# Reading a nanobody interface on a small ribonucleoprotein-associated protein

F10 is the residue to find first: an aromatic side chain in a loop near the start of the target, with several side chains of the binder gathered around it. The target is the 13 kDa ribonucleoprotein-associated protein from Eremothecium gossypii, and the binder is a nanobody. Nothing here was measured: the structures are computed, and each reported effect rests on how a structure prediction model scored the interface.

Target sequence: MSSTPNPKAFPLADAALTQQILDVVQQASNMRQLKKGANEATKTLNRGISEFIIMAADCEPIEILLHLPLLCEDKNVPYVFVPSRVALGRACGVSRPVIAASITTNDASAIKSQIYAVKDKIETLLI

Starting nanobody sequence: QVQLVESGGGVVQAGGSLRLSCAASGSSITKALTAWYRQAPGNVRRLVAAIMGKNGVTNYEDSVRGRFTISRDNAENTVSLQMNSLKPEDTAIYYCNVETYDEEPGILYSSWGQGTQVTVSS

Predicted structure:
Amino acid sequence: MSSTPNPKAFPLADAALTQQILDVVQQASNMRQLKKGANEATKTLNRGISEFIIMAADCEPIEILLHLPLLCEDKNVPYVFVPSRVALGRACGVSRPVIAASITTNDASAIKSQIYAVKDKIETLLI
Amino acid sequence: QVQLVESGGGVVQAGGSLRLSCAASGSSITKALTAWYRQAPGNVRRLVAAIMGKNGVTNYEDSVRGRFTISRDNAENTVSLQMNSLKPEDTAIYYCNVETYDEEPGILYSSWGQGTQVTVSS
């Protein structure tokens, strides 16, 4: 286990928020409202279809993710780090680690209220 | 590319203060991820403090939280580190780091200063 999280991976969700984020990621994956990977996340930001971005703080090197916070700020999209790329991968429905994911916009989504509840909590970390 | 020049290092007694400054040129740092790192002899370079992007969310390494303050002056295109209540374990070379993202061509650029020595004596 790494002794401390990478300090460039901020803001870092606490344990309770992490579980809420991972639960919504799993639901979004089941509803086909999820894009996995740093390149796919970048595309959703450029296309204006991302509700929020999740990144893994244990990504090595962390620098491969660092354009995402900056792009998110340009696009006014919330972003957050969770501690584990393995846990994020599981939430995404794959057996490999995932270092970044994007929850995509769907106005008719059955999980819209859950997505927005988590999005609001992430926004409080970015003020 | 951003060019970085650090200043403000020196020798100071324990309990004292120093202010490091990093002047950036070549590009604006107002939307950049800006950070201070330090490296003590025989150790890896470690992040001390960072400011993320235009929104200005900050983070600090635990050992400096409450004692150090990172700030950015957009008009002067500088990032600074106010270091208060200095301890001998703060002795290190301090480096300025700036990361900028250009959507065209989609590249994150990372720039480093030359480093400035801080020595805290007891």

Numbers run sequentially along each chain as shown, so they may differ from standard antibody numbering.

In the starting design, the binder's L33 (CDR1) and its A50, M52, V57 and N59 (CDR2) all touched F10. Beside F10 sits the target's K8, which formed a salt bridge with the binder's E99 and a hydrogen bond with its N97, both in CDR3. Further along, the target offers a greasy helix face (L66, H67, L70, L71), met by the binder's Y101 and L108, and then an acidic corner, E73 and D74, met by its K54 and K31. Each variant below changed the working design, meaning the best one so far.

## 1. M52I in CDR2

The variant M52I ranked better than the starting design and became the working design. M52 had rested against the target's F10 and P69. I52 kept both contacts and added L70. Nearby, the binder's K54 exchanged its contacts with E73 for a hydrogen bond to N76. A likely reason for the gain is that isoleucine, also nonpolar, covered slightly more of this greasy patch.

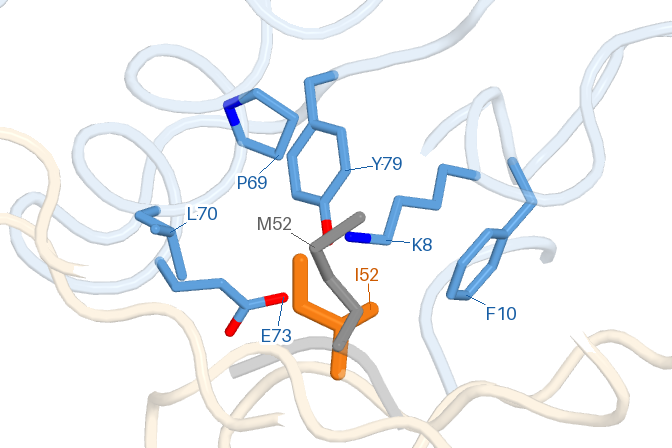
Close-up of M52I near the target's F10, P69 and L70, with the old side chain in gray, the new one in orange and the target's residues in blue. The close-ups each come from a single predicted structure, whose polar contacts are dashed; some don't hold up in repeat predictions, and the text doesn't count them.

## 2. T58W and N59I in CDR2

Together, T58W and N59I were predicted to bind far worse, so the working design stayed as it was. T58 had only grazed the target's F10, and W58 found no lasting contact at all. N59 had hydrogen-bonded to the backbone of P7 while touching F10; I59 kept F10 but, having a nonpolar side chain, could not keep that bond. The binder's L33 and A50 also lost their contact with F10. The loss of polar contact at P7 may have contributed, but the pair was never separated.

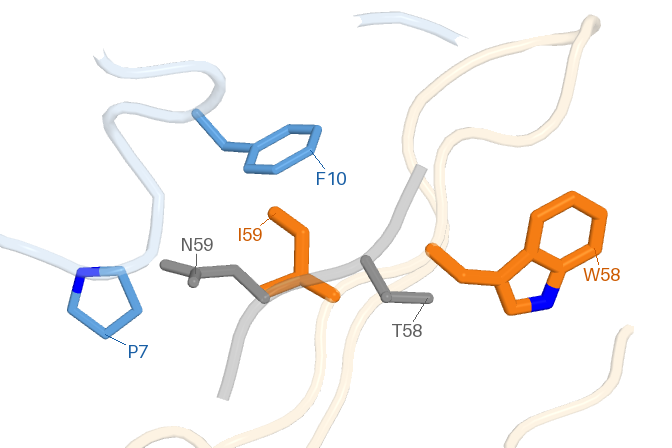
Close-up of T58W and N59I near the target's P7 and F10.

## 3. N55R in CDR2 and E99D in CDR3

With N55R and E99D made together, predicted binding was improved, and both mutations were carried into the working design. N55 had made a hydrogen bond to the backbone of the target's L126 and touched I127. R55 reached much more: a salt bridge with E73, hydrogen bonds to N76 and to the backbone of V77, and packing against E73, N76 and L126. Its own backbone also hydrogen-bonded to E73. D99 held the same salt bridge with K8 that E99 had. The new contacts at position 55 are the more visible change, and a long, positive side chain suits an acidic corner, but this variant alone cannot divide the credit.

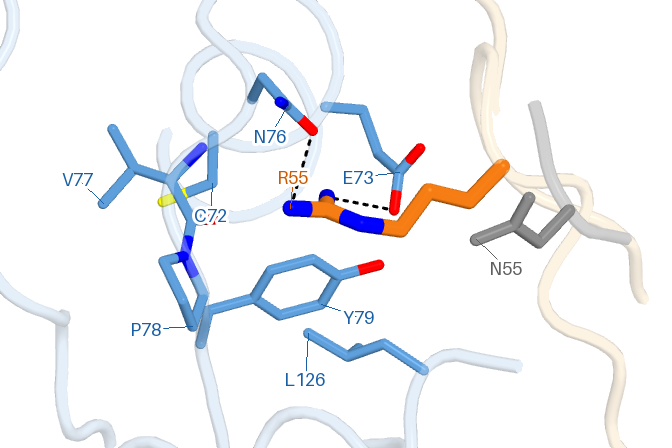
Close-up of N55R near the target's E73, N76, V77 and L126.

## 4. I52T and R55N in CDR2

The pair I52T and R55N was expected to be a far weaker binder, and the working design was kept. T52 still touched the target's F10 and gained a hydrogen bond to E73, but it lost P69 and L70. N55 kept its backbone hydrogen bond and its packing on E73, while the salt bridge and the links to N76, V77 and L126 disappeared. The shorter, uncharged asparagine and the smaller, more polar threonine both gave up contacts, and either loss could have mattered.

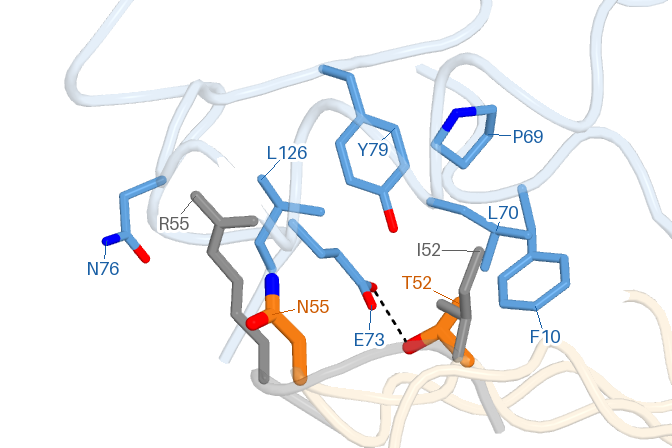
Close-up of I52T and R55N near the target's F10, P69, L70, E73 and N76.

## 5. G53K in CDR2

For G53K the predicted effect was strongly negative, and the mutation was not kept. G53 had only brushed the target's E73. K53 made contacts that look attractive: a salt bridge with D74, a hydrogen bond to the backbone of L70, and packing on L70 and E73. In exchange, the binder's K31 lost its own salt bridge with D74, and R55 lost its hydrogen bond to N76. One lysine may simply have displaced another at D74, though the contacts do not explain so large a drop.

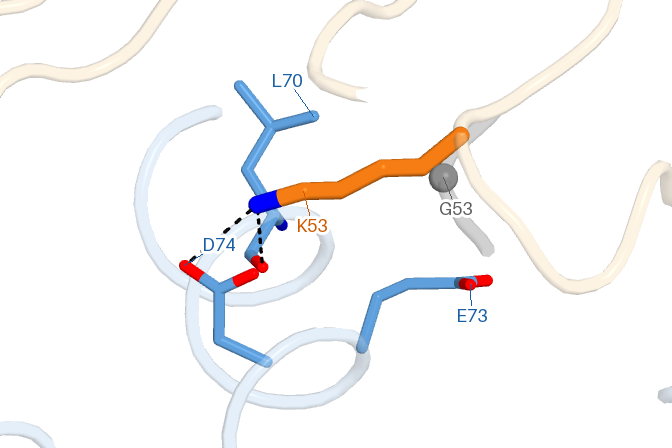
Close-up of G53K near the target's L70, E73 and D74.

## 6. L33I in CDR1 and N97S in CDR3

Combining L33I with N97S gave a variant that ranked far worse, leaving the working design in place. L33 had touched the target's K8, F10 and L66; I33 lost F10 and picked up L70. N97 had hydrogen-bonded to K8, whereas S97 hardly reached it, plausibly because serine is shorter. The binder's A50 also let go of F10, and I52 let go of P69. Contact around F10 thinned out, but which mutation was responsible is unknown.

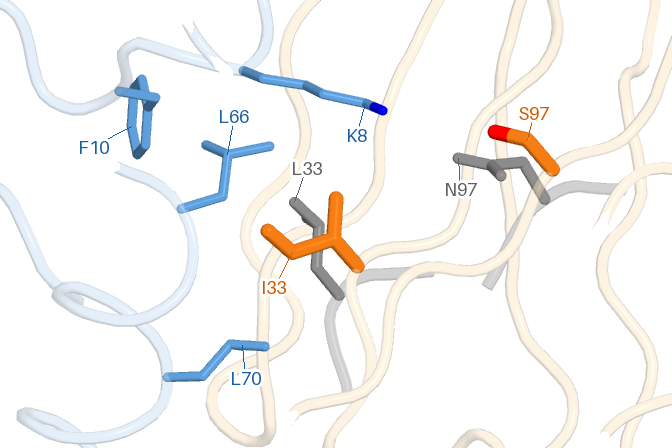
Close-up of L33I and N97S near the target's K8, F10, L66 and L70.

## 7. G53I in CDR2 and Y101V in CDR3

The variant joining G53I + Y101V was predicted to bind much worse and was set aside. I53 formed no lasting contact with the target. Y101 had lain against H67, L70 and L71; the smaller V101 kept the first two and lost L71. The backbone hydrogen bonds from the binder's K54 and R55 to E73 also vanished, although the side chain of K54 found new contacts with E73. Less surface at position 101 is one possible cause, and the disturbed loop around position 53 is another.

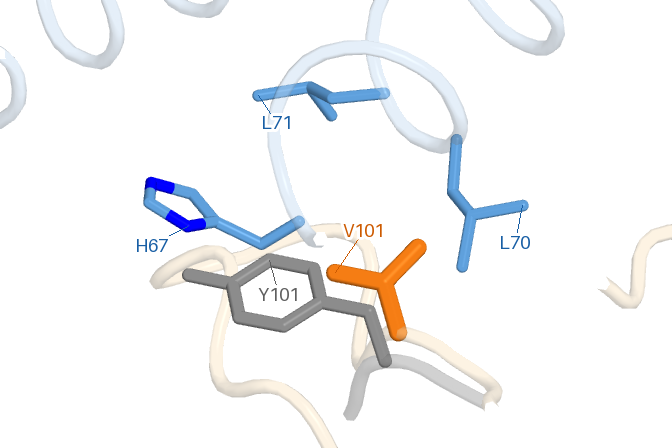
Close-up of Y101V near the target's H67, L70 and L71.

## 8. A50Q in CDR2 and N97R in CDR3

Predicted binding was greatly reduced by A50Q and N97R together, and neither was carried forward. A50 had sat against the target's F10; Q50, larger and polar, made only fleeting contact with F10 and P7. R97 lost the hydrogen bond to K8 and merely skimmed E63. The binder's L33 also left K8 and F10 for L70. Placing a positive arginine where asparagine had bonded to a positive lysine probably did not help, but its share cannot be separated from that of Q50.

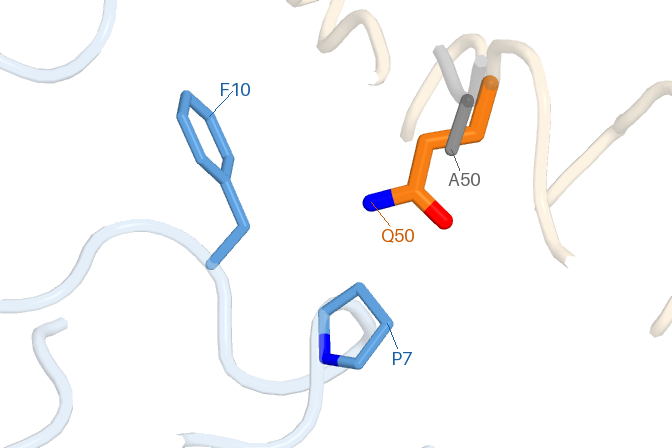
Close-up of A50Q near the target's P7 and F10.

## 9. R55K in CDR2

R55K, made alone, ranked worse, so R55 remained in the working design. Lysine keeps the positive charge, yet K55 only grazed the target's E73, N76 and L126. The salt bridge and the hydrogen bonds to N76 and the backbone of V77 were gone. This suggests that charge by itself was not enough here, and that arginine's wider set of contacts mattered.

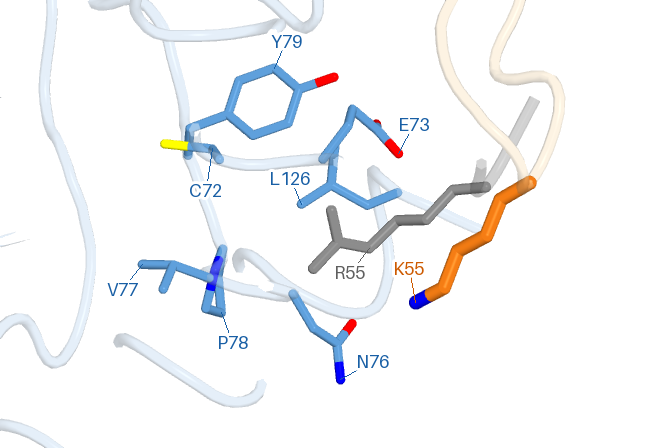
Close-up of R55K near the target's E73, N76, V77 and L126.

## 10. R55L in CDR2 and Y101K in CDR3

The double variant R55L + Y101K was expected to bind far more weakly and was dropped. L55 still packed on the target's E73 and L126 but had lost every polar link. K101 gave up H67, stayed on L70 and L71, and gained a salt bridge with D74. That new bridge evidently did not offset the losses, which also included contact between F10 and the binder's L33 and A50. The pair alone does not show which mutation cost more.

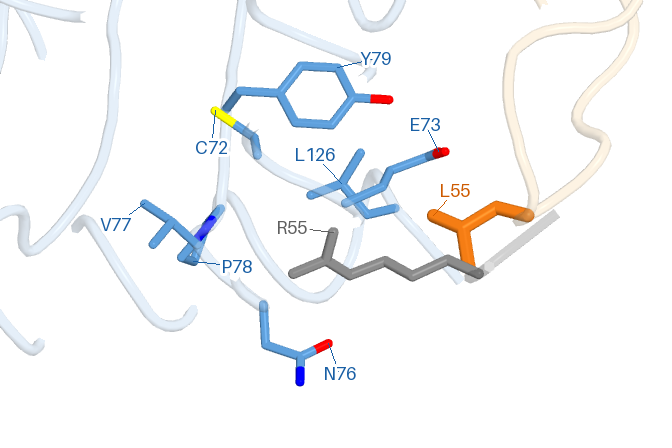
Close-up of R55L near the target's E73, N76, V77 and L126.

## 11. R55L in CDR2

On its own, R55L also ranked far worse, and the working design did not change. L55 kept packing on the target's E73 and a backbone hydrogen bond to it, but lost the salt bridge, N76, V77 and L126. Because nothing else was mutated, the drop belongs to this position: a nonpolar side chain probably cannot replace arginine's charged and polar contacts. It also shows that R55L was enough to spoil the previous pair, whatever Y101K contributed.

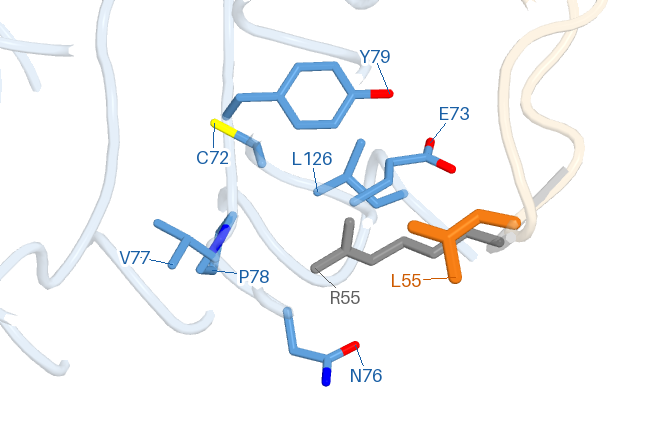
Close-up of R55L near the target's E73, N76, V77 and L126.

## 12. A50P in CDR2 and Y101D in CDR3

A50P with Y101D was predicted to bind far worse, and the working design was retained. In the working design, A50 touched the target's F10, and Y101 covered H67, L70 and L71. For this variant the model did not settle on a placement that could be trusted, so there are no new contacts to read. Putting a small, negative aspartate against a largely greasy surface is a plausible problem, but A50P may have been just as harmful.

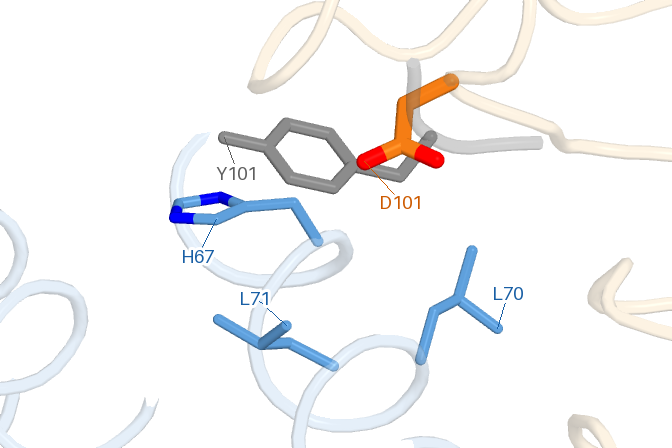
Close-up of Y101D near the target's H67, L70 and L71.

## 13. A32M in CDR1

Predicted binding was essentially unchanged by A32M, so the mutation was not adopted. A32 had only skimmed the target's L70, and M32 did the same despite its greater length. The binder's K31 lost its packing on D74. A residue at the edge of the contact area probably has little influence either way.

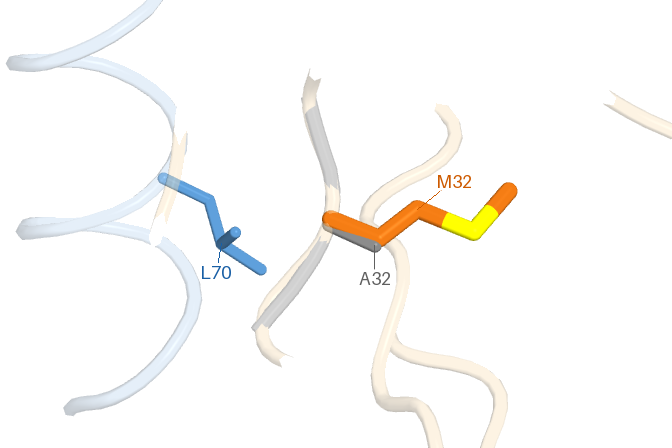
Close-up of A32M near the target's L70.

## 14. A50P and V57T in CDR2

The variant carrying A50P and V57T ranked far worse and was not carried forward. P50 moved from the target's F10 to P7. T57 kept F10 and exchanged its packing on L126 for a hydrogen bond to that residue's backbone. Around them, the binder's L33 lost F10, and I52 lost P69 and L70. The nonpolar cluster seems to have loosened, though the two mutations cannot be told apart.

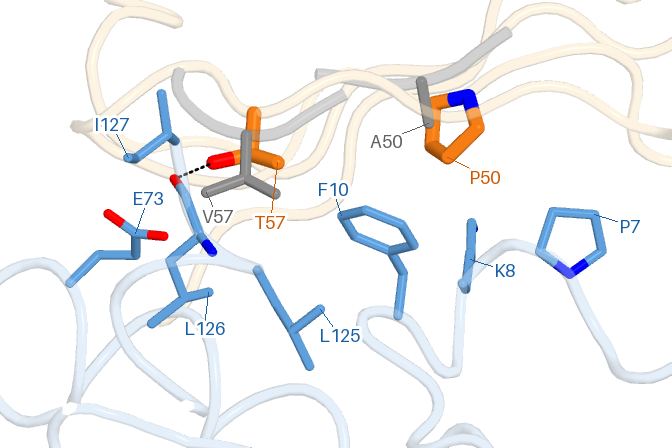
Close-up of A50P and V57T near the target's P7, F10 and L126.

## 15. K31R in CDR1 and R55Y in CDR2

With K31R and R55Y together, the predicted effect was negative, and the working design stood. K31 had formed a salt bridge with the target's D74; R31 instead hydrogen-bonded to the backbone of E73. Y55 barely met L126 and lost the rest of arginine's contacts. Tyrosine is aromatic but uncharged, so it could not restore the salt bridge with E73. How much K31R added to the loss is unclear.

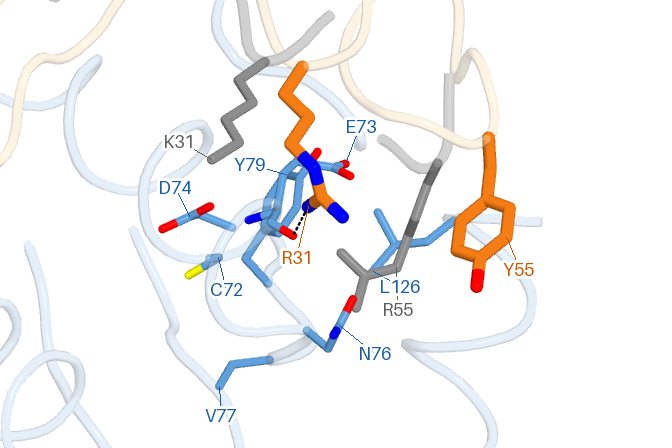
Close-up of K31R and R55Y near the target's E73, D74, N76 and L126.

## The final design

The best design overall was the one reached with N55R and E99D on top of M52I. It ranked far better than the starting design, and its predicted interface is confident.

Final nanobody sequence: QVQLVESGGGVVQAGGSLRLSCAASGSSITKALTAWYRQAPGNVRRLVAAIIGKRGVTNYEDSVRGRFTISRDNAENTVSLQMNSLKPEDTAIYYCNVDTYDEEPGILYSSWGQGTQVTVSS

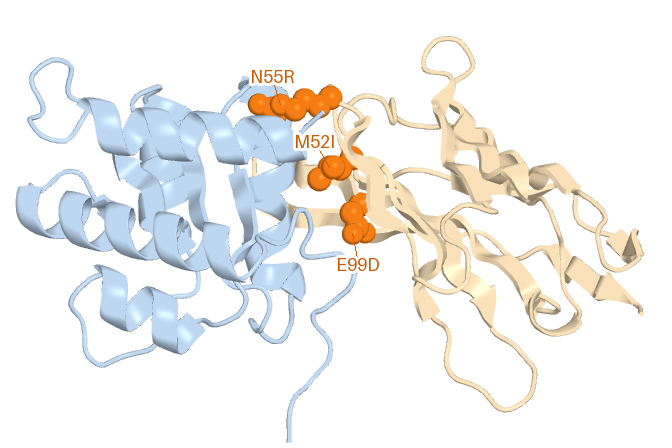
The whole final complex, with the target in pale blue, the binder in pale orange and the side chains that differ from the start as orange spheres.

## What this target wants from a binder

The predictions favor arginine at position 55, the best-tested site. There it meets the target's E73, N76, V77 and L126 at once. Lysine and leucine each ranked worse when tried alone, so neither charge nor greasiness was sufficient. Asparagine and tyrosine also lost out, but in company with other mutations.

Around F10, the predictions favor compact, nonpolar side chains. Isoleucine at 52 improved on methionine, while L33, A50 and V57 are best left alone for now: every change there ranked far worse, but always within a pair. The same caution covers N59, which holds the backbone of P7, and N97, which bonds to K8. D99 keeps a salt bridge with K8, though its advantage over glutamate was never isolated.

Over H67, L70 and L71, a broad aromatic such as Y101 appears suitable. Valine, lysine and aspartate all appeared in much poorer variants, each with a partner mutation. At the acidic corner, K31 pairs with D74, and crowding it looks risky: G53K ranked far worse alone even though it made new contacts. Glycine at 53 is therefore the safer choice. The wider lesson is to judge a mutation by what its neighbors lose as well as by what it gains.